The target is a PTS EIIA type-2 domain-containing protein from Holdemania massiliensis: MKVEGETSMDLLDLIENGGLRISHAKDYKELYREMNQQLHCLDYVEDDFLMALLQREEEYPTGIEGGKVNIALPHVDACYVKQNALFIYQLAEEIPFVRMDDHQQVVGVRLVFLLLIHDLEFHVKAISELTRIWTNDDIMKGLLFVKSKEESVQLLKTKLYK

The starting design is a 75-residue minibinder: MTAAEAIEWAREVLMSVAFFLKAERPPGATRERKRRLFRRAFEDLLEELRLEDPEEDREFRRAARELYREYRALL

Predicted structure:
Amino acid sequence: MKVEGETSMDLLDLIENGGLRISHAKDYKELYREMNQQLHCLDYVEDDFLMALLQREEEYPTGIEGGKVNIALPHVDACYVKQNALFIYQLAEEIPFVRMDDHQQVVGVRLVFLLLIHDLEFHVKAISELTRIWTNDDIMKGLLFVKSKEESVQLLKTKLYK
Amino acid sequence: MTAAEAIEWAREVLMSVAFFLKAERPPGATRERKRRLFRRAFEDLLEELRLEDPEEDREFRRAARELYREYRALL
């Protein structure tokens, strides 16, 4: 994906630089440790990424109640991002996340959207674009069953970007 | 799209963006910058969603502005 110098960004480019992951983590702390290891292997993030991610989730929970599929949107500070990317995590089992908008409620999450963007303005735009995905039941159901990054891209081309 | 459906989509956009911006720490994101980015996301949302029925469009826009004010207060 070409970053820097472009005036627009789309989710297909972010997924191409990211990927589709399957996780067997049983809680968000285990999941975030797994993410940290993977992202450091790629050299996509700075040293304190894991600590920041865990502290942010405790203070600013990221669970979102969807129609049929609940999701999480981990908060990633721009200062920890070296490469723009979107990783979609399919969770083998539901993981409880506290709701973003109601800290007394917990939702069982099956999909996690790890959005890495080192420019705040583009990050906001990417979040806005992502809501088109989780408000579309056909796309969300499809994302539970795709087997690869390539299938994820094709699903979005067909259902979101005609 | 009905007004109710558009309002729910607006809620998800505004909520997700506002909480993301609230969690972003200085020096990269002053309160002023966060509010400017949030307003821009709201303006983009209003440009993208235009309902065919004028009465439903008015209802949507009224509700979206109320949601905007609610979430802006978090910043």

The site combines a target helix running through Leu120, Val124, Ile127 and Thr131 with loops bearing Tyr60, His75, Asp77 and Met100. The binder meets it with its first helix, the following loop and part of its second helix. All structures and binding outcomes here are computer predictions, with nothing measured.

## Positions 26 and 33

Should the binder mutations Pro26 to Ser and Arg33 to Val be avoided? Pro26, in the loop, has no lasting target contact, while Arg33, in the second helix, rests against target Leu120.

No, together they boost predicted binding, and this variant becomes the current lead. Ser26 grazes target Asp77, and Val33 only brushes Leu120. Such light contacts don't explain the gain, though replacing proline may let the loop settle differently.

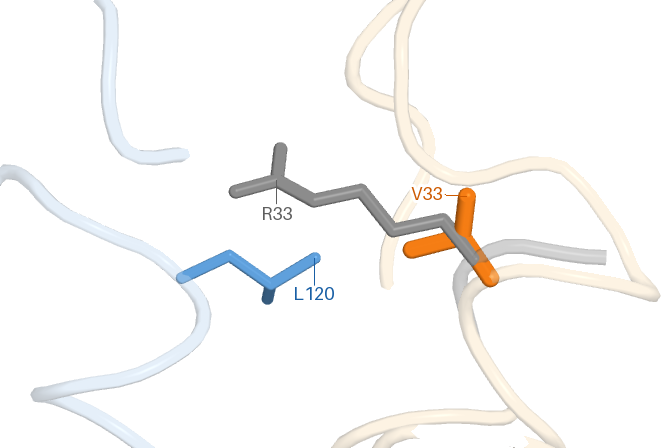
Arg33 to Val beside target Leu120, with the old side chain gray, the new one orange and target residues blue. Throughout, dashed lines are the polar contacts of just the one model drawn; a bond that most other predictions lack is treated as absent in the text.

## Positions 24, 29, 46 and 48

If we change Glu24 to Ala, Ala29 to Val, Leu46 to Gly and Glu48 to Ser, do we lose predicted affinity? Glu24 pairs with target Arg56 but sits near negative Asp77. Ala29 grazes target Leu120, Leu46 is off the interface, and Glu48 pairs with target Arg132.

No, predicted affinity holds, and the lead stays. Both salt bridges go, but so does some like-charge repulsion, and Val29 leans on Leu120. These effects may cancel.

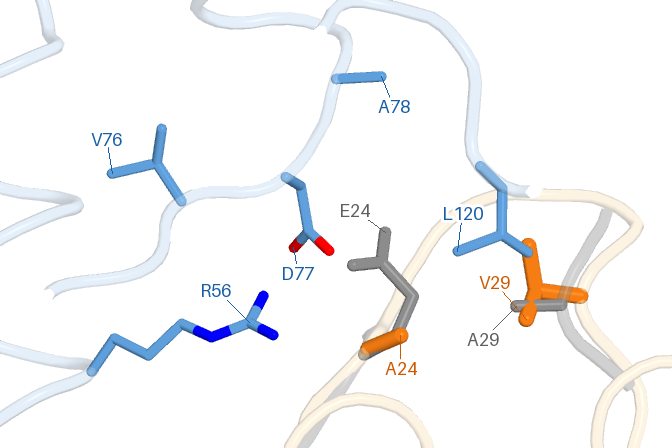
Glu24 to Ala and Ala29 to Val, with target Arg56, Asp77 and Leu120.

## Positions 23 and 29

Do Ala23 to Asp and Ala29 to Gln impair modelled binding? Ala23 ends the first helix against target Tyr60, and Ala29 skims target Leu120.

Yes, predicted binding is badly impaired. Gln29 reaches Leu120, and Asp23 gains a salt bridge to target Arg56 and a hydrogen bond to His75. Burying a charge in this snug spot may cost more than those bonds repay.

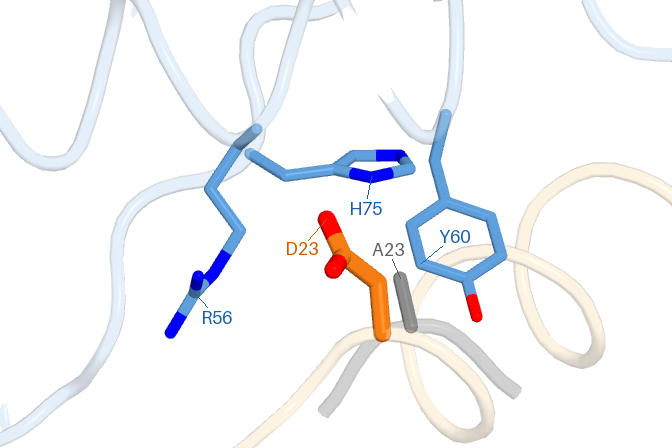
Ala23 to Asp among target Arg56, Tyr60 and His75.

## Positions 17 and 24

Is a variant with Val17 to Trp and Glu24 to Ser predicted to bind less well than the current lead? Val17, in the first helix, sits against target Val124 and Ile127, while Glu24 bridges to Arg56.

Yes, far less well in the model. Ser24 trades its bridge for a hydrogen bond to target Asp77. Trp17 spreads to target Ser128, and the binder's Trp9 loses its bond to Thr131, suggesting that the big ring displaces the helix.

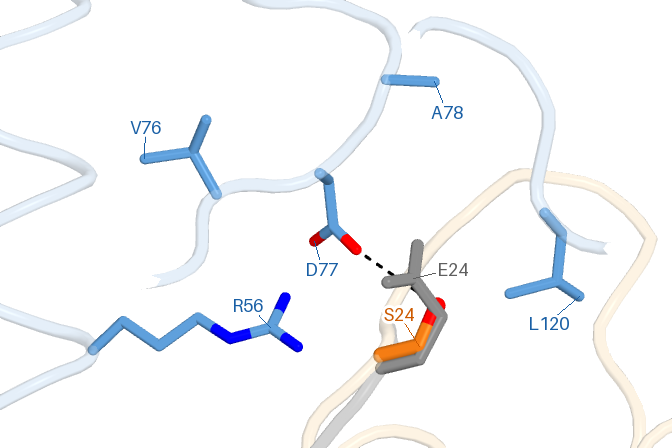
Glu24 to Ser, with target Arg56, Asp77 and Leu120.

## Positions 13 and 50

Should Val13 to Thr and Arg50 to Ala be avoided? Val13 touches target Ser128 and Thr131, while Arg50 is off the interface.

Not necessarily; the pair is predicted to be neutral and isn't kept. Threonine, shaped much like valine, preserves the contacts and adds a hydrogen bond to Thr131, without evident benefit.

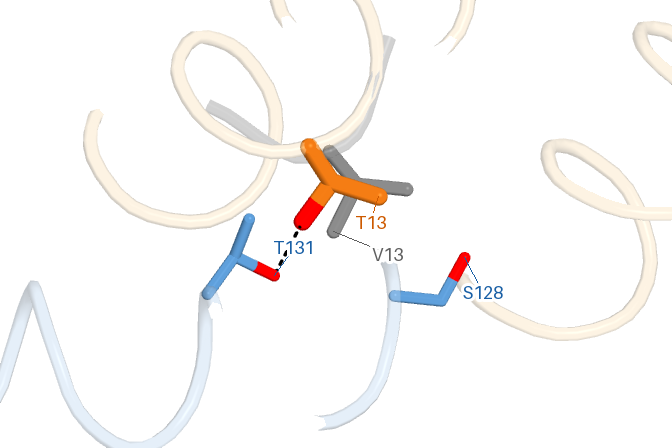
Val13 to Thr beside target Ser128 and Thr131.

## Positions 13 and 24

If we combine Val13 to Thr with Glu24 to Gln, do we lose computed affinity? Val13 faces target Ser128 and Thr131, and Glu24 lies between target Arg56 and Asp77.

No, we gain predicted affinity, and this becomes the current lead. Thr13 again bonds to Thr131. Gln24 sheds the charge beside Asp77 and hydrogen-bonds to the target backbone at Val76 and Ala78. Since Thr13 made little difference before, glutamine is the likelier contributor.

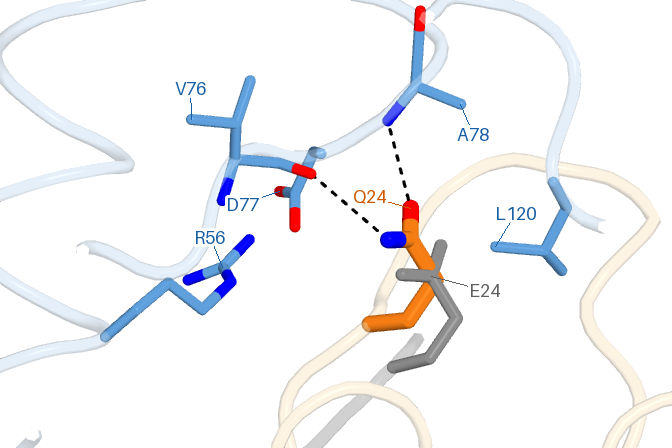
Glu24 to Gln, with target Val76, Asp77 and Ala78.

## Positions 24 and 25

Do Gln24 to Val and Arg25 to Glu impair predicted binding? Gln24 holds the target backbone, and Arg25 pairs with target Glu59 while lying against Arg56.

Yes, modelled binding falls sharply. Both new residues barely reach the target. Valine's side chain cannot hydrogen-bond, and glutamate may be repelled by Glu59 and Asp77, so the loop probably loses its grip.

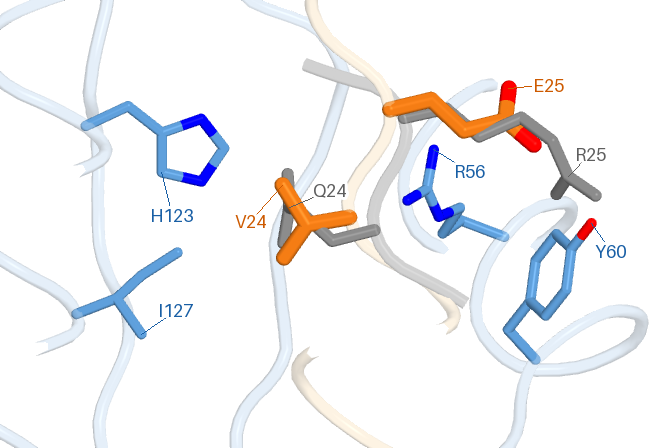
Gln24 to Val and Arg25 to Glu near target Arg56 and Tyr60, with the old binder overlaid on the new pose.

## Positions 12, 16, 19 and 26

Is a variant with Glu12 to Thr, Ser16 to Ile, Phe19 to Leu and Ser26 to Tyr expected to bind less well? Glu12 and Ser16 skim the area around target Trp134, and Phe19 touches Tyr60 and Met100. Ser26 now bonds to the target backbone at Ala78 and Cys79.

Yes, less well by prediction. Thr12 reaches target Thr135, and Ile16 meets Ile64, Met100 and Trp134. But Leu19 leaves Tyr60 and Tyr26 gives up the backbone bonds, losses that may outweigh the added contact.

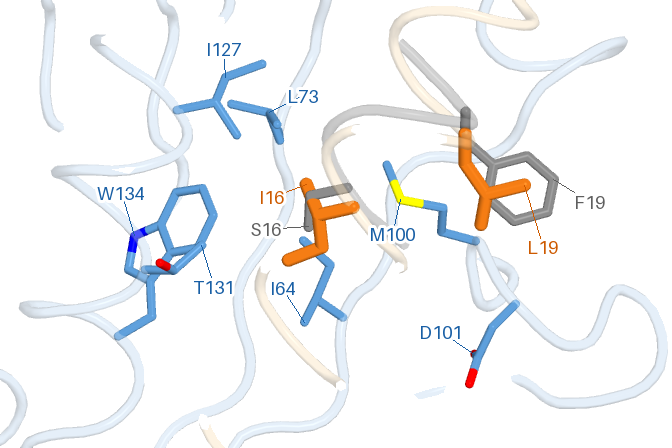
Ser16 to Ile and Phe19 to Leu, with target Ile64, Met100 and Trp134.

## Positions 11, 16, 20 and 37

Should Arg11 to Phe, Ser16 to Asn, Phe20 to Leu and Leu37 to Arg be avoided? Arg11 pairs with target Asp101, and Ser16 makes glancing contacts. Phe20 nestles among target Leu120, His123, Val124 and Ile127, while Leu37 covers Leu120 and Glu121.

As a set, yes: predicted binding collapses. The binder can't be placed reliably, so new contacts are unknown. Disturbing two hydrophobic contacts and a salt bridge at once may be too much.

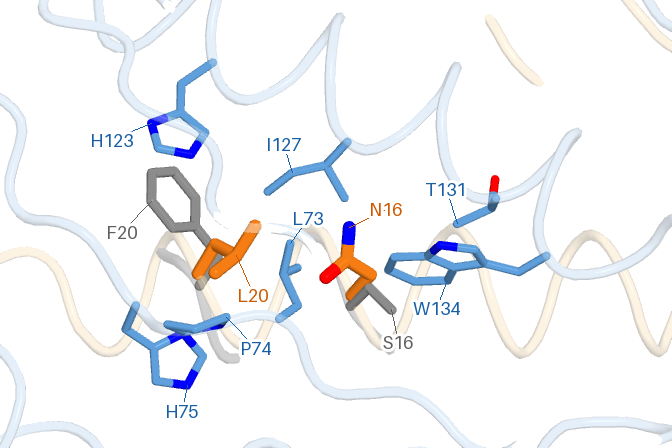
Phe20 to Leu and Ser16 to Asn near target His75, His123 and Ile127, with the variant overlaid on the earlier pose.

## Positions 5 and 19

If we change Glu5 to Gln and Phe19 to Tyr, do we lose predicted affinity? Glu5 is away from the target, and Phe19 lies against its Tyr60 and Met100.

No, computed affinity is about the same, and the lead stands. Tyr19 keeps Met100 and exchanges Tyr60 for Asp101, so the site seems to accept either ring.

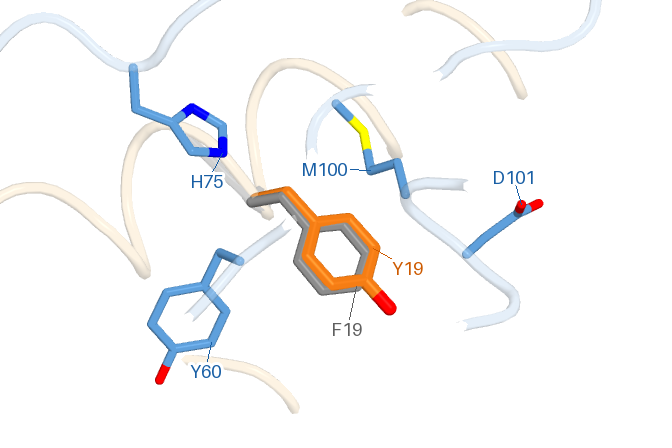
Phe19 to Tyr, with target Tyr60, Met100 and Asp101.

## Positions 19 and 40

Do Phe19 to Tyr and Arg40 to Gln impair modelled binding? Phe19 touches target Tyr60 and Met100, while Arg40, in the second helix, pairs with target Glu121.

No, predicted binding is left intact, with no change of lead. Tyr19 behaves as before and Gln40 only grazes Glu121, suggesting that this salt bridge is worth little.

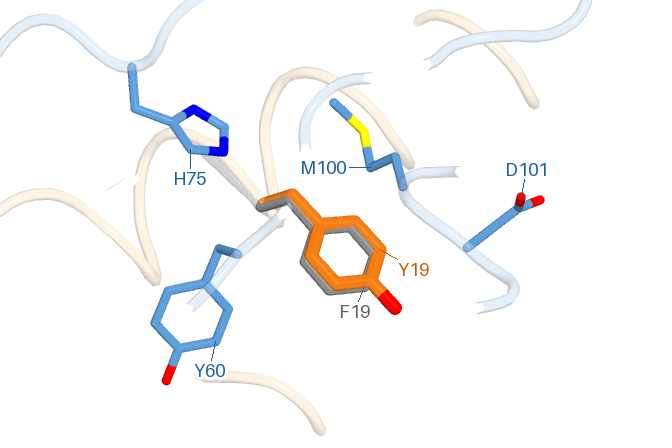
Phe19 to Tyr beside target Tyr60, His75, Met100 and Asp101.

## Positions 24 and 25 again

Is a variant with Gln24 to Asn and Arg25 to Gln predicted to bind less well? The originals engage the target's Val76 and Ala78 backbone and its Glu59, respectively.

No, about as well in the model, so the lead remains. The shorter Asn24 loses the backbone bonds, but Gln25 hydrogen-bonds to target Arg56 and removes a like-charge pairing, which may compensate.

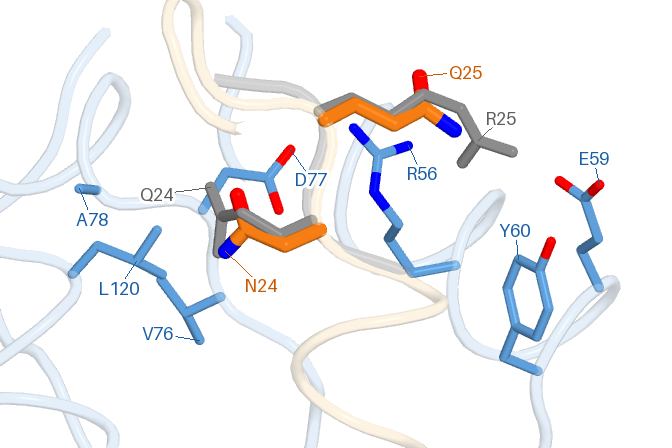
Gln24 to Asn and Arg25 to Gln, with target Arg56, Glu59 and Asp77.

## Positions 21 and 24

Should Leu21 to Glu and Gln24 to Glu be avoided? Leu21 covers target Leu120 and Val124, and Gln24 bonds to the backbone flanking target Asp77.

Yes, together they cut predicted binding steeply. Glu21 loses Leu120 and puts charge against a greasy surface. Glu24 loses the backbone bonds and again faces Asp77. Both plausibly hurt.

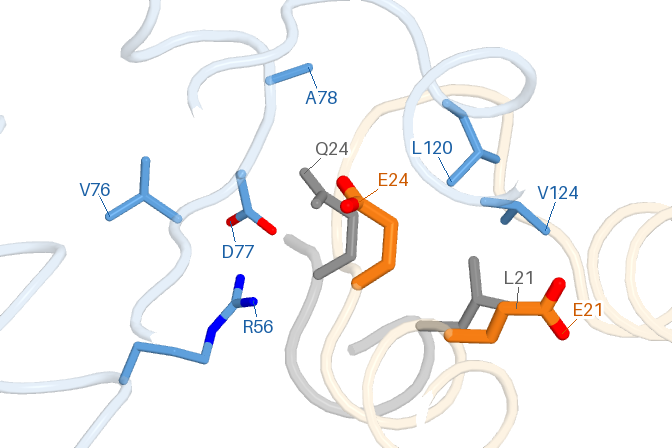
Leu21 to Glu and Gln24 to Glu, with target Asp77, Leu120 and Val124.

## Positions 15, 17, 20 and 23

If we change Met15 to Ile, Val17 to Leu, Phe20 to Ser and Ala23 to Leu, do we lose computed affinity? Met15 touches target Ile64, Met100 and Asp101. Val17 and Phe20 share target Val124 and Ile127, and Ala23 fits against Tyr60 and His75.

Yes, predicted affinity plunges, and no trustworthy complex emerges. Serine probably leaves a hole where the ring was, and the leucines may crowd tight spaces, but the effects can't be separated.

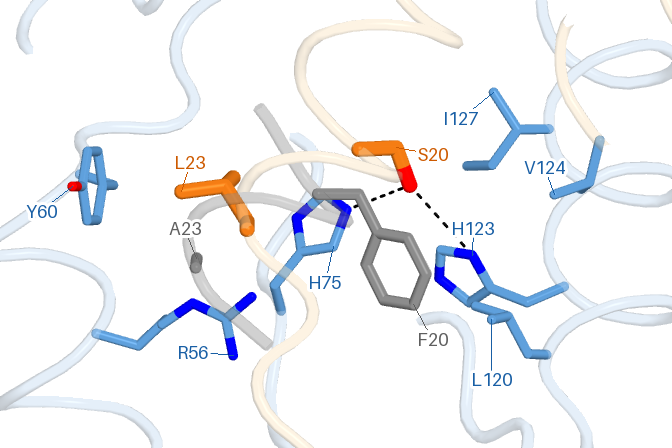
Phe20 to Ser and Ala23 to Leu, with target Tyr60, His75, His123 and Ile127.

## Positions 9 and 20

Do Trp9 to Phe and Phe20 to Leu impair predicted binding? Trp9 hydrogen-bonds to target Thr131 and touches Arg132 and Thr135, while Phe20 spans target Leu120 to Ile127.

Yes, modelled binding is impaired. Phe9 loses the hydrogen bond and Thr135, and Leu20 falls short of Leu120. Every variant replacing Phe20 has fared poorly, which points toward that ring.

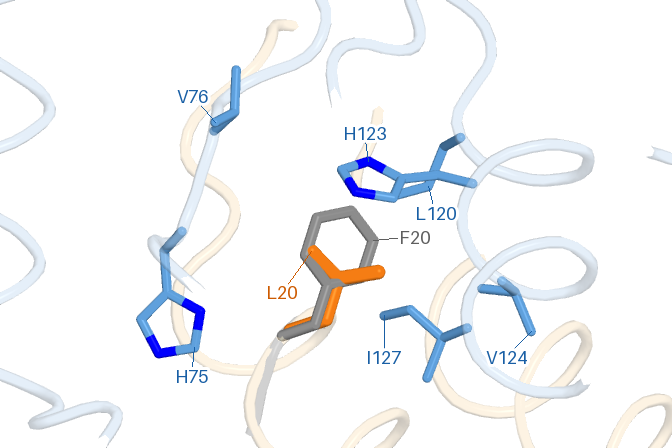
Phe20 to Leu among target Leu120, His123, Val124 and Ile127.

## Positions 9 and 13

Is a variant with Trp9 to Glu and Thr13 to Leu expected to bind less well? Both original residues hydrogen-bond to target Thr131.

No, it is predicted to bind about as well, and the lead is unchanged. Glu9 just brushes target Thr135, while Leu13 still touches Ser128 and Thr131. The bonds seem dispensable, which further implicates Phe20 in the previous loss.

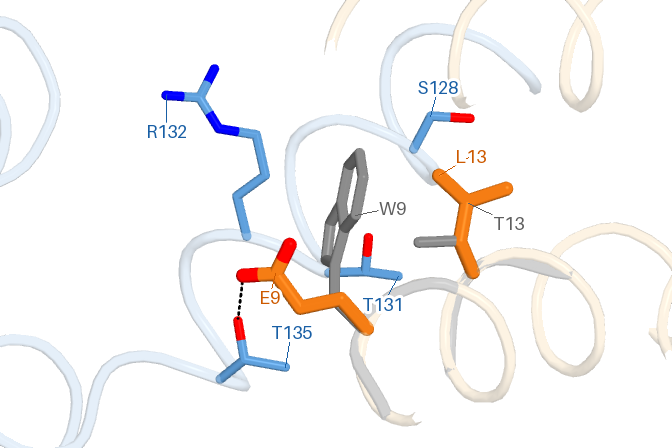
Trp9 to Glu and Thr13 to Leu, with target Ser128, Thr131 and Thr135.

## Positions 9, 12, 19 and 40

Should Trp9 to Ile, Glu12 to Leu, Phe19 to Tyr and Arg40 to Met be avoided? Trp9 lies over target Thr131, Arg132 and Thr135, with Glu12 skimming nearby. Phe19 touches target Tyr60 and Met100, and Arg40 pairs with Glu121.

No, they boost predicted binding, and this variant becomes the current lead. Ile9 meets Thr135, Leu12 meets Thr131, and Tyr19 keeps both neighbors. Met40 stretches across target Glu121, Val124 and Lys125. Swapping charges for hydrophobic cover along the target helix may explain the gain, though no mutation is isolated.

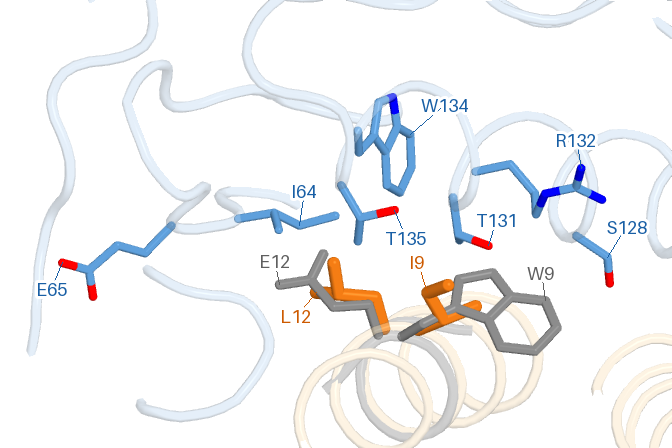
Trp9 to Ile and Glu12 to Leu, with target Thr131, Trp134 and Thr135.

## Positions 17 and 26

If we change Val17 to Trp and Ser26 to Ile, do we lose predicted affinity? Val17 sits against target Val124 and Ile127, and Ser26 bonds to the Ala78 and Cys79 backbone.

Yes, computed affinity falls. Trp17 again extends to target Ser128, while Ile26 touches Asp77 but loses the bonds. Bulk has accompanied an earlier loss at each position, so either could be responsible.

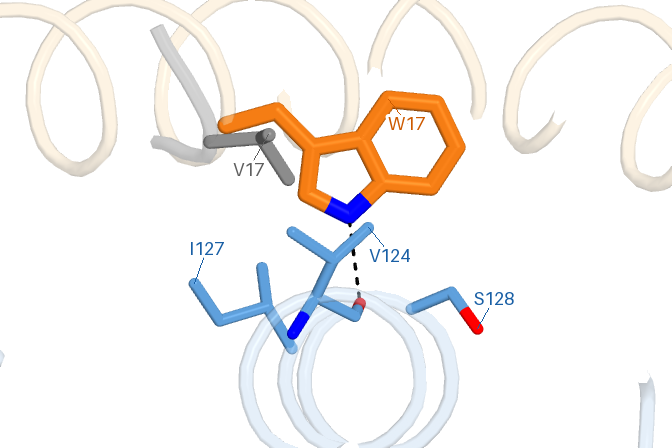
Val17 to Trp beside target Val124, Ile127 and Ser128.

## Positions 12 and 15

Do Leu12 to Ile and Met15 to Gln impair modelled binding? Leu12 rests on target Thr131, and Met15 on Ile64, Met100 and Asp101.

No, predicted binding is essentially unchanged, and the lead stays. Ile12 adds target Trp134 while Gln15 lets go of Ile64, perhaps an even trade.

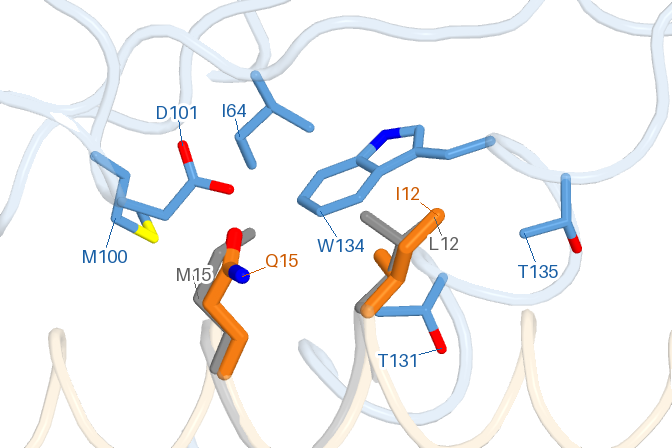
Leu12 to Ile and Met15 to Gln, with target Ile64, Met100 and Trp134.

## What this target wants

The best design carries Ile9, Leu12, Thr13, Tyr19, Gln24, Ser26, Val33 and Met40, and is predicted to bind far better than the start, with a confidently modelled interface: MTAAEAIEIARLTLMSVAYFLKAQRSPGATREVKRRLFRMAFEDLLEELRLEDPEEDREFRRAARELYREYRALL

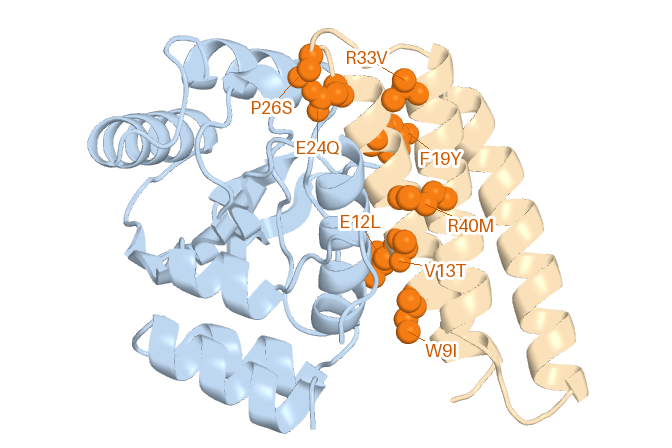
The final complex, with the target pale blue, the binder pale orange and side chains that differ from the start as orange spheres.

The predictions favor a hydrophobic core on the binder: Phe20 against target Leu120, His123, Val124 and Ile127, flanked by compact Val17 and by Leu21 and Leu37. Position 23 appears best kept small beside target Tyr60 and His75, and position 19 accepts either Phe or Tyr.

In the loop, they favor neutral hydrogen bonders that reach the target backbone from Val76 to Cys79, namely Gln24 and a small Ser26. Toward the edges, hydrophobic residues at 9, 12 and 40 do well together, while position 13 is tolerant and several salt bridges look expendable.

They disfavor shrinking Phe20, adding bulk at 17 or 26, and introducing acids at 21, 23, 24 or 25. Each of these was tried alongside other mutations, so the warnings are inferences, strongest where the pattern repeats.